# Reading an antibody interface, one mutation at a time

Target, the DUF721 domain-containing protein from Planctomycetaceae bacterium: MSLKSLFQIITGQAKLKRLAENLAHACSSVVWQKVESRIDTMTHSQARGYVRVKAGRTVRLILSDTLRRNLIPPRHQTKVLELTMDAIVEQALLKYRGQQPQTLGLQRAA

Starting antibody Fv, heavy and light variable domains: VH: QVQLVQSGAEVKKPGSSVKVSCKASGYTFTDYFIHWVRQAPGQGLEWMGWIYPYDGGSQYNEKFKGRVTITADKSTSTAYMELSSLRSEDTAVYYCARDDEFFDYWGQGTTVTVSS VL: DIQMTQSPSSLSASVGDRVTITCKASQNILDELAWYQQKPGKAPKSLISSASILESGVPSRFSGSGSGTDFTLTISSLQPEDFATYFCQQDYSKTITFGQGTKVEIK

This is the structural model for those sequences.
Amino acid sequence: MSLKSLFQIITGQAKLKRLAENLAHACSSVVWQKVESRIDTMTHSQARGYVRVKAGRTVRLILSDTLRRNLIPPRHQTKVLELTMDAIVEQALLKYRGQQPQTLGLQRAA
Amino acid sequence: QVQLVQSGAEVKKPGSSVKVSCKASGYTFTDYFIHWVRQAPGQGLEWMGWIYPYDGGSQYNEKFKGRVTITADKSTSTAYMELSSLRSEDTAVYYCARDDEFFDYWGQGTTVTVSS
Amino acid sequence: DIQMTQSPSSLSASVGDRVTITCKASQNILDELAWYQQKPGKAPKSLISSASILESGVPSRFSGSGSGTDFTLTISSLQPEDFATYFCQQDYSKTITFGQGTKVEIK
């Protein structure tokens, strides 16, 4: 395998991840509205699971339809959907961490 | 297929405790919150609390004044609800339910009767 | 805690009737409302999530609407299997609460 072929493979994954991050950003405020009233008392792992569950069904339906209508191959649709759900969770957790009183304590431990 | 199977009916005296089990199958147990909900005879539904089996953390309805403890055993995919200092008004059917945006799967219910 | 008030508490209806059940929240819950059906001696069964999203396998005669504080469950043409008790549930606040229930009986 040449270096160019390996770079093309890496570049292809980066494009799928970038698409997923853009789709997640478009959903971010709707997802946050669904979770914000309860999430502030959860641990980080609870918050992650909560966002995934509360956002999951509706977002997956919308994204699956969008990817299908834009002729994305089925195996790429599954990958983009998974990456988008992961990005949705991480974007919501950024807002969650910014609201936590112990953010400075975690930085000091690093 | 998702299934929640609860332990059998119990008859208890006032002041005692009951522990109800809820065995989950057909999905990844640690990925979903499990809730406990009870229903007194002829009455509506009352939420008791949840557990997140991944980290064992839980939250309770304040109405139960620290009488309820919800736990999970990841190795057996089983959630538990223990209610202490039982009173006659605790006579109810107790349900476990999986949270997937709403309660998509429910256990069959466990009847707990508290009588002197 | 958010109080959920259903109306009516019971109703009598005939097969083929259009049935409407309302649920009022004591404060804004966005669209964070679910509807459940319960038959005697059975666990509740999920019908509708997010106020209006029909669950898989639920007949299309069921529909939900509303947002904010006022929500409605509608059965467009009542069938014999629809005689049951119906509950609304909010999952917006930290304490989950249910409506008191609406019993739909044969007229």

Where does the antibody sit? It covers a patch of the target built from helix residues (Q33, K34, S45, Q46, G49, Y50, R52, V53, K54, G56, R57, T58, V59) and the loop between them (E36, S37, R38, D40, T41, M42, T43). Much of the patch is basic, through K34, R38, K54 and R57, while M42, Y50 and V53 offer less polar surface.

The prefixes H: and L: mark the antibody's heavy and light chains, each numbered sequentially; residues without a prefix belong to the target. At the start, H:F33, H:W50 and H:Y52 lie over the M42 to Y50 stretch, and H:D55 hydrogen-bonds to T43, S45 and Q46. On the light chain, L:D31, L:E32, L:E55 and L:D91 form salt bridges with the basic residues, and L:K94 pairs with D40.

Nothing here was made or tested in a laboratory: the structures and the effects on binding are all computed. Each candidate is compared with the parent, the best design up to that point.

## 1. H:Y52N

H:Y52 sits in CDR-H2. What happens when asparagine takes its place?

Prediction: H:Y52N is predicted to be strongly damaging, so the parent stays. The tyrosine packs against S45, Q46 and G49; for the asparagine, the model finds no placement it trusts. A likely reason is size: asparagine is small and has no aromatic ring to cover those three residues.

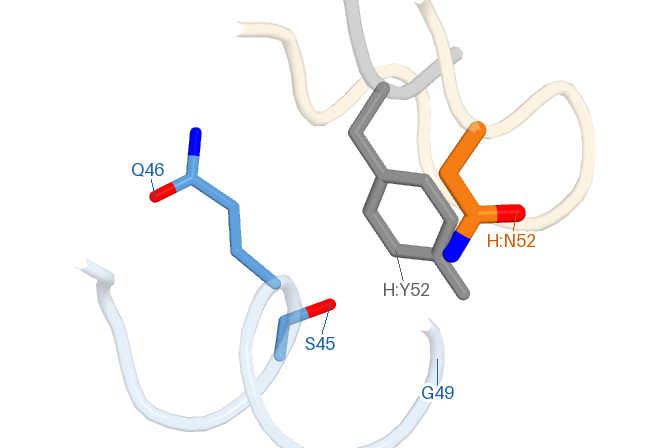
Close-up of H:Y52N near target residues S45, Q46 and G49, with the old side chain gray, the new one orange and the target blue. Each close-up shows one of several predicted models, with close polar atoms joined by dashes; only those that persist from model to model count as bonds in the text.

## 2. H:D55V

H:D55 is also in CDR-H2. Can valine stand in for this aspartate?

Prediction: the candidate with H:D55V is a far poorer predicted binder, and the parent is kept. The aspartate hydrogen-bonds to T43, S45 and Q46 and also packs on Q46. Valine's position cannot be modelled with confidence. Its side chain is nonpolar and cannot hydrogen-bond, which probably accounts for much of the loss.

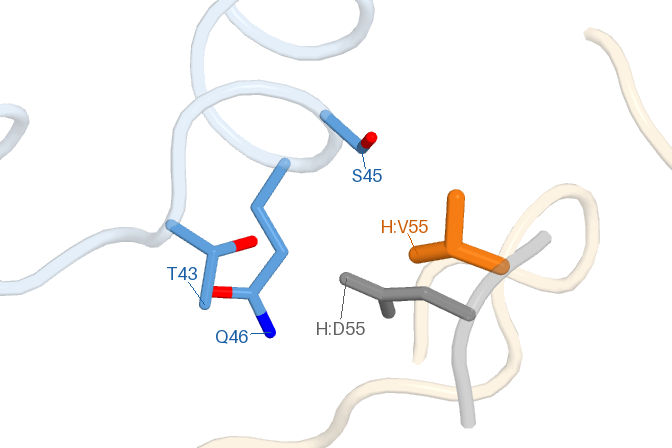
Close-up of H:D55V with target residues T43, S45 and Q46.

## 3. H:D55G

Same position, different test: what if the side chain is removed altogether?

Prediction: H:D55G is computed to be highly unfavorable, and the parent remains. The same hydrogen bonds to T43, S45 and Q46 are at stake, and again no reliable pose emerges. Valine and glycine differ in bulk but share one lack, a polar side chain, so the aspartate's polarity seems to be what matters.

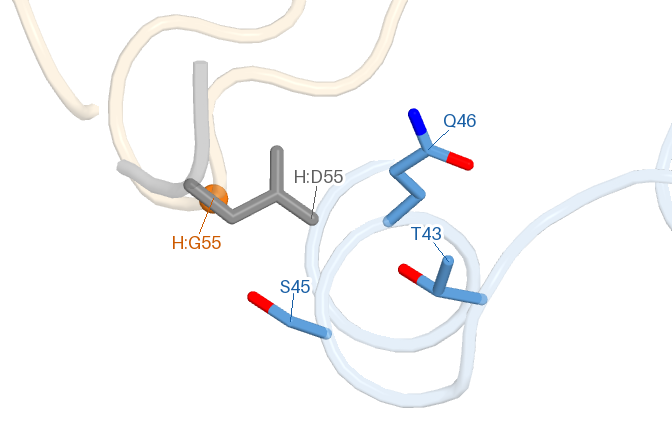
Close-up of H:D55G with target residues T43, S45 and Q46.

## 4. H:Y52T

Back to H:52. Would threonine, which keeps a hydroxyl but not the ring, be enough?

Prediction: H:Y52T is predicted to be very harmful, and the design does not change. Tyrosine's packing on S45, Q46 and G49 has no dependable replacement in the model. Keeping a hydroxyl does not rescue the position, which suggests that the missing ring is the larger problem.

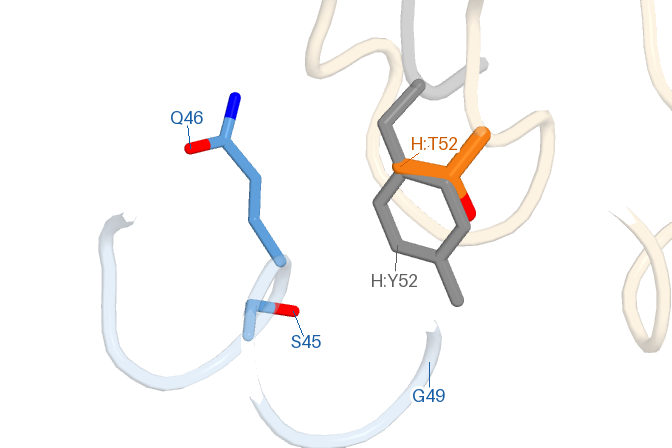
Close-up of H:Y52T with target residues S45, Q46 and G49.

## 5. H:S58D

H:S58, near the end of CDR-H2, only grazes Q46. Does a negative charge matter at so quiet a position?

Prediction: yes, and for the worse; H:S58D is predicted to be severely damaging, and the parent stands. The serine has little contact to lose, and the aspartate has no pose worth interpreting. The contacts do not explain this result.

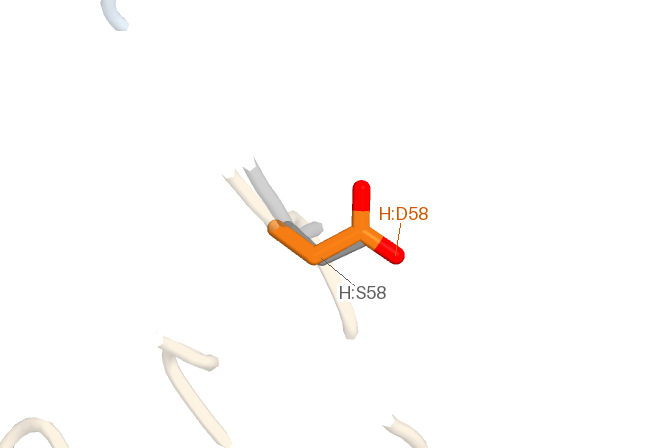
Close-up of H:S58D, with no target residue close enough to be drawn.

## 6. H:Y54L with H:E101F

Two mutations arrive together, H:Y54L in CDR-H2 and H:E101F in CDR-H3. How does the pair fare?

Prediction: the pair is computed to be unfavorable, and the parent is retained. H:Y54 packs on S45, while H:E101 lies lightly against K34, V53, K54, R57 and T58. Neither new side chain is placed confidently. Phenylalanine does remove a negative charge from basic surroundings, a plausible cost, but the two effects cannot be separated.

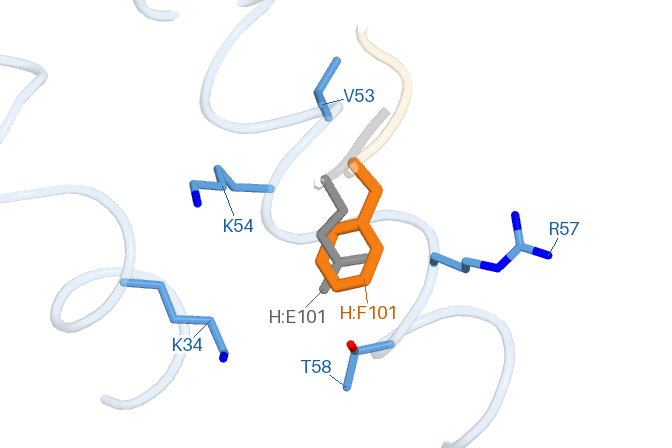
Close-up of H:E101F with target residues K34, V53, K54, R57 and T58.

## 7. H:Y52R with L:L30V

H:52 now receives a long, positively charged arginine, while L:L30 in CDR-L1 is trimmed to valine. Is length enough at H:52?

Prediction: this candidate is a much poorer predicted binder, and the parent carries on. H:Y52 packs on S45, Q46 and G49, and L:L30 on Q33; the model is unsure where either replacement goes. Arginine is long but not aromatic, which fits the earlier losses at H:52, though L:L30V may share the blame.

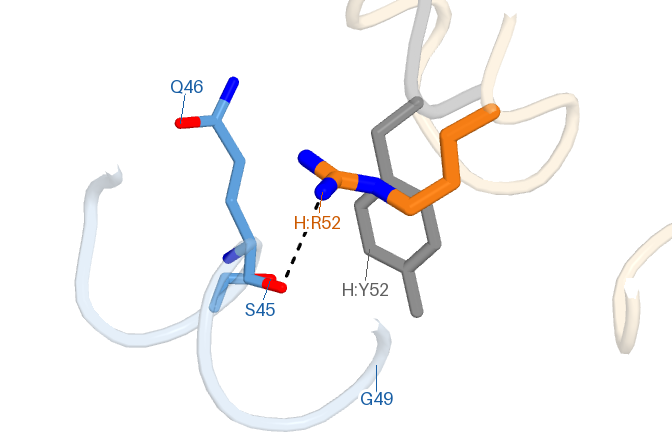
Close-up of H:Y52R with target residues S45, Q46 and G49.

## 8. H:Y52F with H:D100Y

What if H:52 keeps its ring and loses only the hydroxyl, while H:D100 in CDR-H3 becomes tyrosine?

Prediction: together, H:Y52F and H:D100Y are predicted to be advantageous, and this candidate becomes the parent. H:F52 packs on S45, Q46 and G49, just as the tyrosine did. H:D100 only brushed V53, whereas H:Y100 packs on V53, G56 and R57. The larger aromatic side chain probably covers more of the target, but the pair was never split.

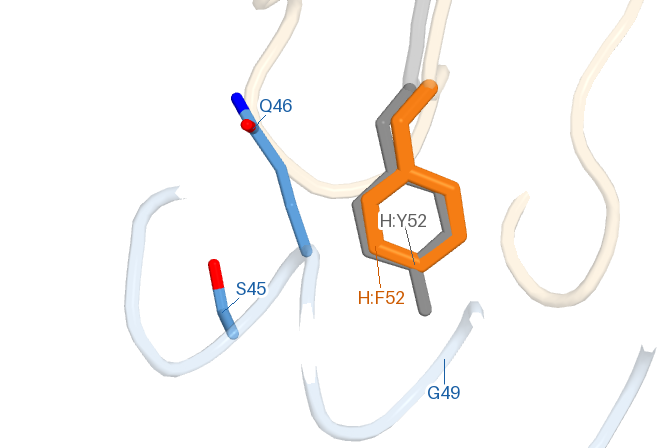
Close-up of H:Y52F with target residues S45, Q46 and G49.

## 9. L:I53R with L:E55Y

Both mutations fall in CDR-L2. Can L:E55 give up its charge while L:I53 gains one?

Prediction: the pair is predicted to be tolerated, with no clear change, and the parent is not replaced. L:R53 still packs on T58 and adds I62. L:Y55 keeps its packing on R57 but loses the glutamate's salt bridge. Elsewhere, L:D91 gains a backbone hydrogen bond to R38 and L:Y92 loses its packing on S37. Gains and losses may roughly cancel.

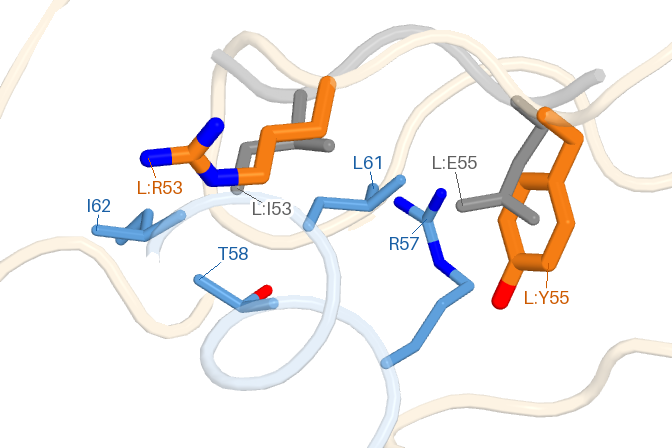
Close-up of L:I53R and L:E55Y with target residues R57, T58, L61 and I62.

## 10. H:D99E

H:D99 in CDR-H3 barely meets V53. What does a slightly longer side chain with the same charge do?

Prediction: H:D99E is predicted to be helpful, and it joins the parent. The glutamate forms a salt bridge with R38, probably because of its extra reach. H:E101 gains a backbone hydrogen bond to K54, and L:K94's side chain gains one to the backbone of S37. In exchange, L:D91 gives up its salt bridge with R38, and L:S93 its backbone hydrogen bond there.

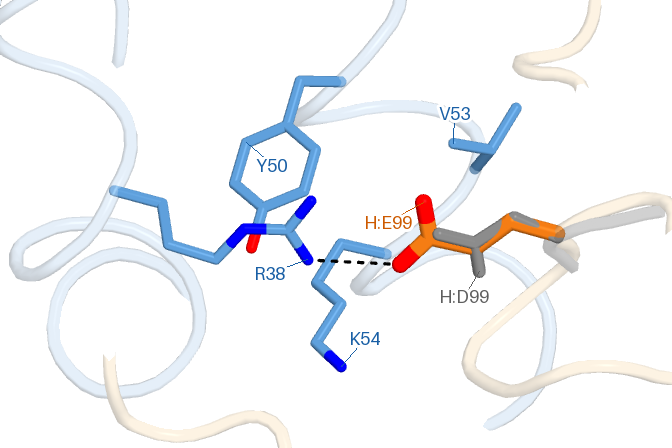
Close-up of H:D99E with target residues R38, Y50, V53 and K54.

## 11. H:F33K with L:Y92W

H:F33 lies in CDR-H1 and L:Y92 in CDR-L3. What if the first becomes lysine and the second tryptophan?

Prediction: the double mutation is predicted to be severely harmful, and the parent holds. H:F33 packs on M42, Q46, Y50 and V53; L:Y92 makes a backbone hydrogen bond to S37. Neither replacement can be positioned with confidence. Lysine swaps an aromatic ring for a charged chain, a poor match for M42 and V53, though the tryptophan's share is unknown.

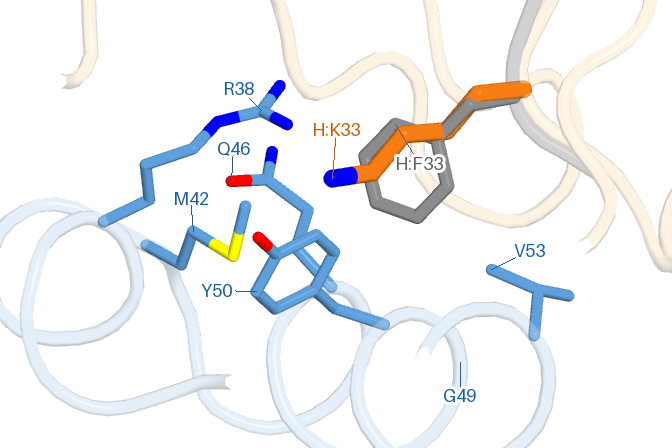
Close-up of H:F33K, laid onto the earlier design's pose, with target residues R38, M42, Q46, G49, Y50 and V53.

## 12. H:Y32M

H:Y32, also in CDR-H1, packs on V53. Can methionine, flexible and nonpolar, do the same job?

Prediction: H:Y32M is a poorer predicted binder, so the parent is unchanged. Methionine hardly reaches V53, and the packing is largely lost. Without the broad tyrosine ring, the side chain probably covers less surface.

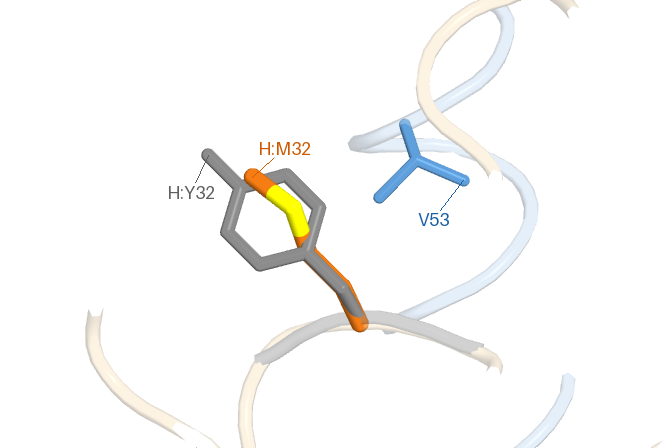
Close-up of H:Y32M with target residue V53.

## 13. H:G57I

H:G57 in CDR-H2 has no side chain and only skims Q46. Is there room for isoleucine?

Prediction: H:G57I is computed to be unfavorable, and the parent keeps its glycine. The isoleucine does make contacts, packing on T43 and forming a backbone hydrogen bond to Q46. But H:F33 loses its packing on M42, H:W50 its packing on Q46, and H:D55 its hydrogen bond to Q46. The added bulk probably disturbs these neighbors.

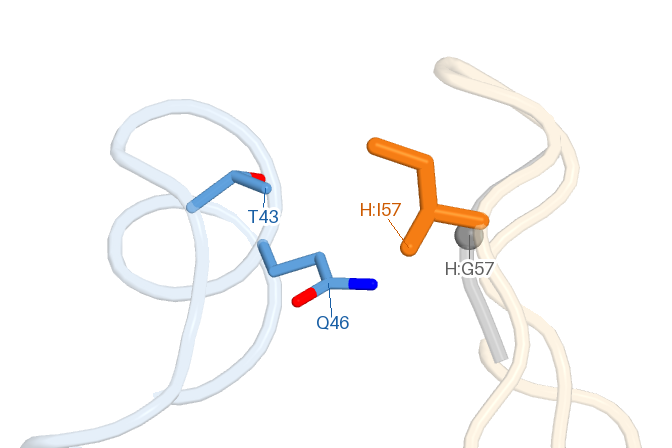
Close-up of H:G57I with target residues T43 and Q46.

## 14. H:F33L with L:D91N

H:F33 returns, this time as leucine, while L:D91 in CDR-L3 becomes asparagine. Does a greasy side chain suffice at H:33?

Prediction: this pair is predicted to be highly damaging, and the parent remains. H:F33 covers M42, Q46, Y50 and V53, and L:D91 forms a salt bridge with K54. The model offers no firm pose for either newcomer. Leucine lacks the ring and asparagine lacks the charge; either loss could matter, and the result does not say which dominates.

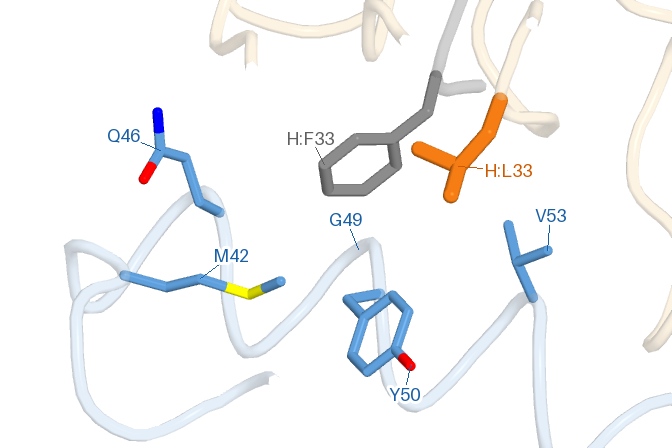
Close-up of H:F33L with target residues M42, Q46, G49, Y50 and V53.

## 15. L:S50N with L:I96T

L:S50 is in CDR-L2, L:I96 in CDR-L3. What do two modest polar substitutions bring?

Prediction: the two are predicted to be harmless, leaving binding about level, and the parent is not replaced. L:N50 keeps the serine's hydrogen bond to K34 and adds one to T58. L:T96, like the isoleucine, only touches R38. L:D91 regains a salt bridge with R38, and L:S93 a backbone hydrogen bond there. Why these additions bring no clear gain, the contacts do not show.

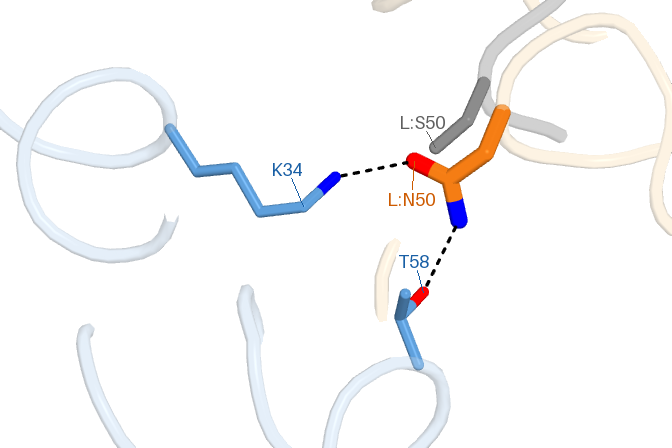
Close-up of L:S50N with target residues K34 and T58.

## 16. L:E32N with L:S50Y

Now L:E32 in CDR-L1 gives up its charge, and L:S50 becomes a large tyrosine. Is that a good exchange?

Prediction: the combination is a better predicted binder and becomes the parent. L:E32 loses its salt bridges with K34 and K54, and L:N32 merely grazes Q33 and K34. L:Y50 packs on K34 and T58, and its side chain hydrogen-bonds to the backbone of K54. On the heavy chain, H:E99 adds a salt bridge with K54, while H:Y100 packs on G56 and hydrogen-bonds to the backbone of R57. Tyrosine's size and polarity may outweigh the lost charge, but the mutations were not tested apart.

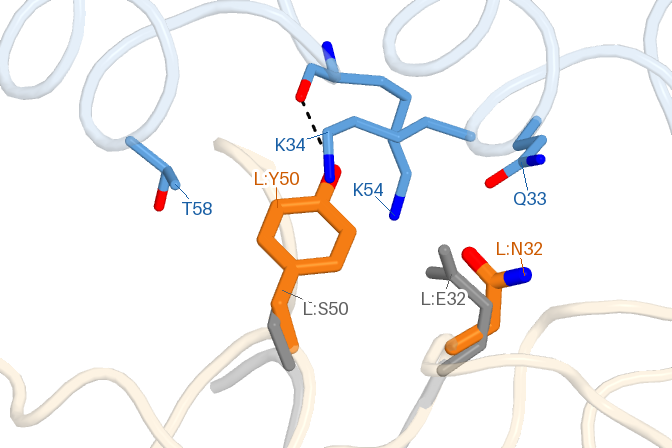
Close-up of L:S50Y and L:E32N with target residues Q33, K34, K54 and T58.

## 17. H:E99R

H:E99 forms salt bridges with R38 and K54 and packs on V53. What if its charge is reversed?

Prediction: H:E99R is predicted to be profoundly damaging, and the parent is kept. No believable pose is found for the arginine. A positive side chain facing R38 and K54 would be expected to repel them, where the glutamate attracts.

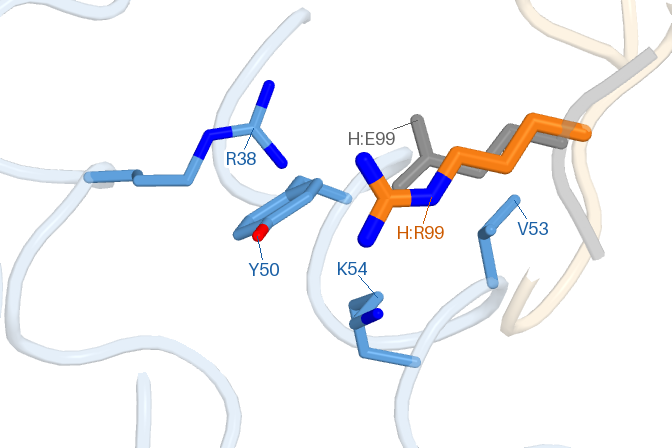
Close-up of H:E99R, laid onto the earlier design's pose, with target residues R38, Y50, V53 and K54.

## The best design and what this target wants

The overall best is the candidate from trial 16, predicted to be far better than the start. It carries H:Y52F, H:D99E, H:D100Y, L:E32N and L:S50Y.

Final design, heavy and light variable domains: VH: QVQLVQSGAEVKKPGSSVKVSCKASGYTFTDYFIHWVRQAPGQGLEWMGWIFPYDGGSQYNEKFKGRVTITADKSTSTAYMELSSLRSEDTAVYYCAREYEFFDYWGQGTTVTVSS VL: DIQMTQSPSSLSASVGDRVTITCKASQNILDNLAWYQQKPGKAPKSLISYASILESGVPSRFSGSGSGTDFTLTISSLQPEDFATYFCQQDYSKTITFGQGTKVEIK

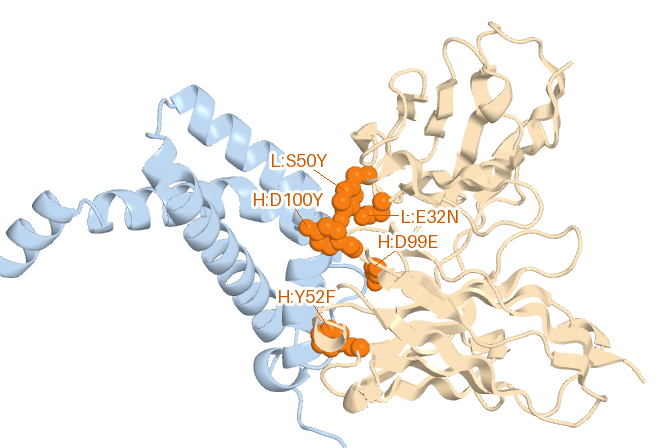
The whole final complex, with the target pale blue, the binder pale orange and the side chains that differ from the start shown as orange spheres.

What do the predictions favor? On the heavy chain, an aromatic ring at H:52, over S45, Q46 and G49. Asparagine and threonine each fail there alone, arginine fails alongside another mutation, and phenylalanine appears in a winning pair, so the hydroxyl looks dispensable. H:F33 probably needs its ring too, though both replacements came with a light-chain change. H:D55 should keep its polar, hydrogen-bonding side chain, since valine and glycine both fail.

At H:99, the predictions favor a negative charge with glutamate's reach, facing R38 and K54; arginine is to be avoided. Tyrosine at H:100 looks useful against V53, G56 and R57, and tyrosine at L:50 against K34, T58 and K54, but each gained its place in a pair. Asparagine at L:50, also tested in a pair, made no clear difference.

What else is best avoided? Bulk at H:57, aspartate at H:58 and methionine at H:32 all score as losses in the predictions. Not every charge is essential, however: L:E32 was replaced within a winning pair, and L:E55 within a neutral one. The broad lesson is to pair acidic side chains with the basic residues where they reach, and to lay aromatic rings over the helix surface between them.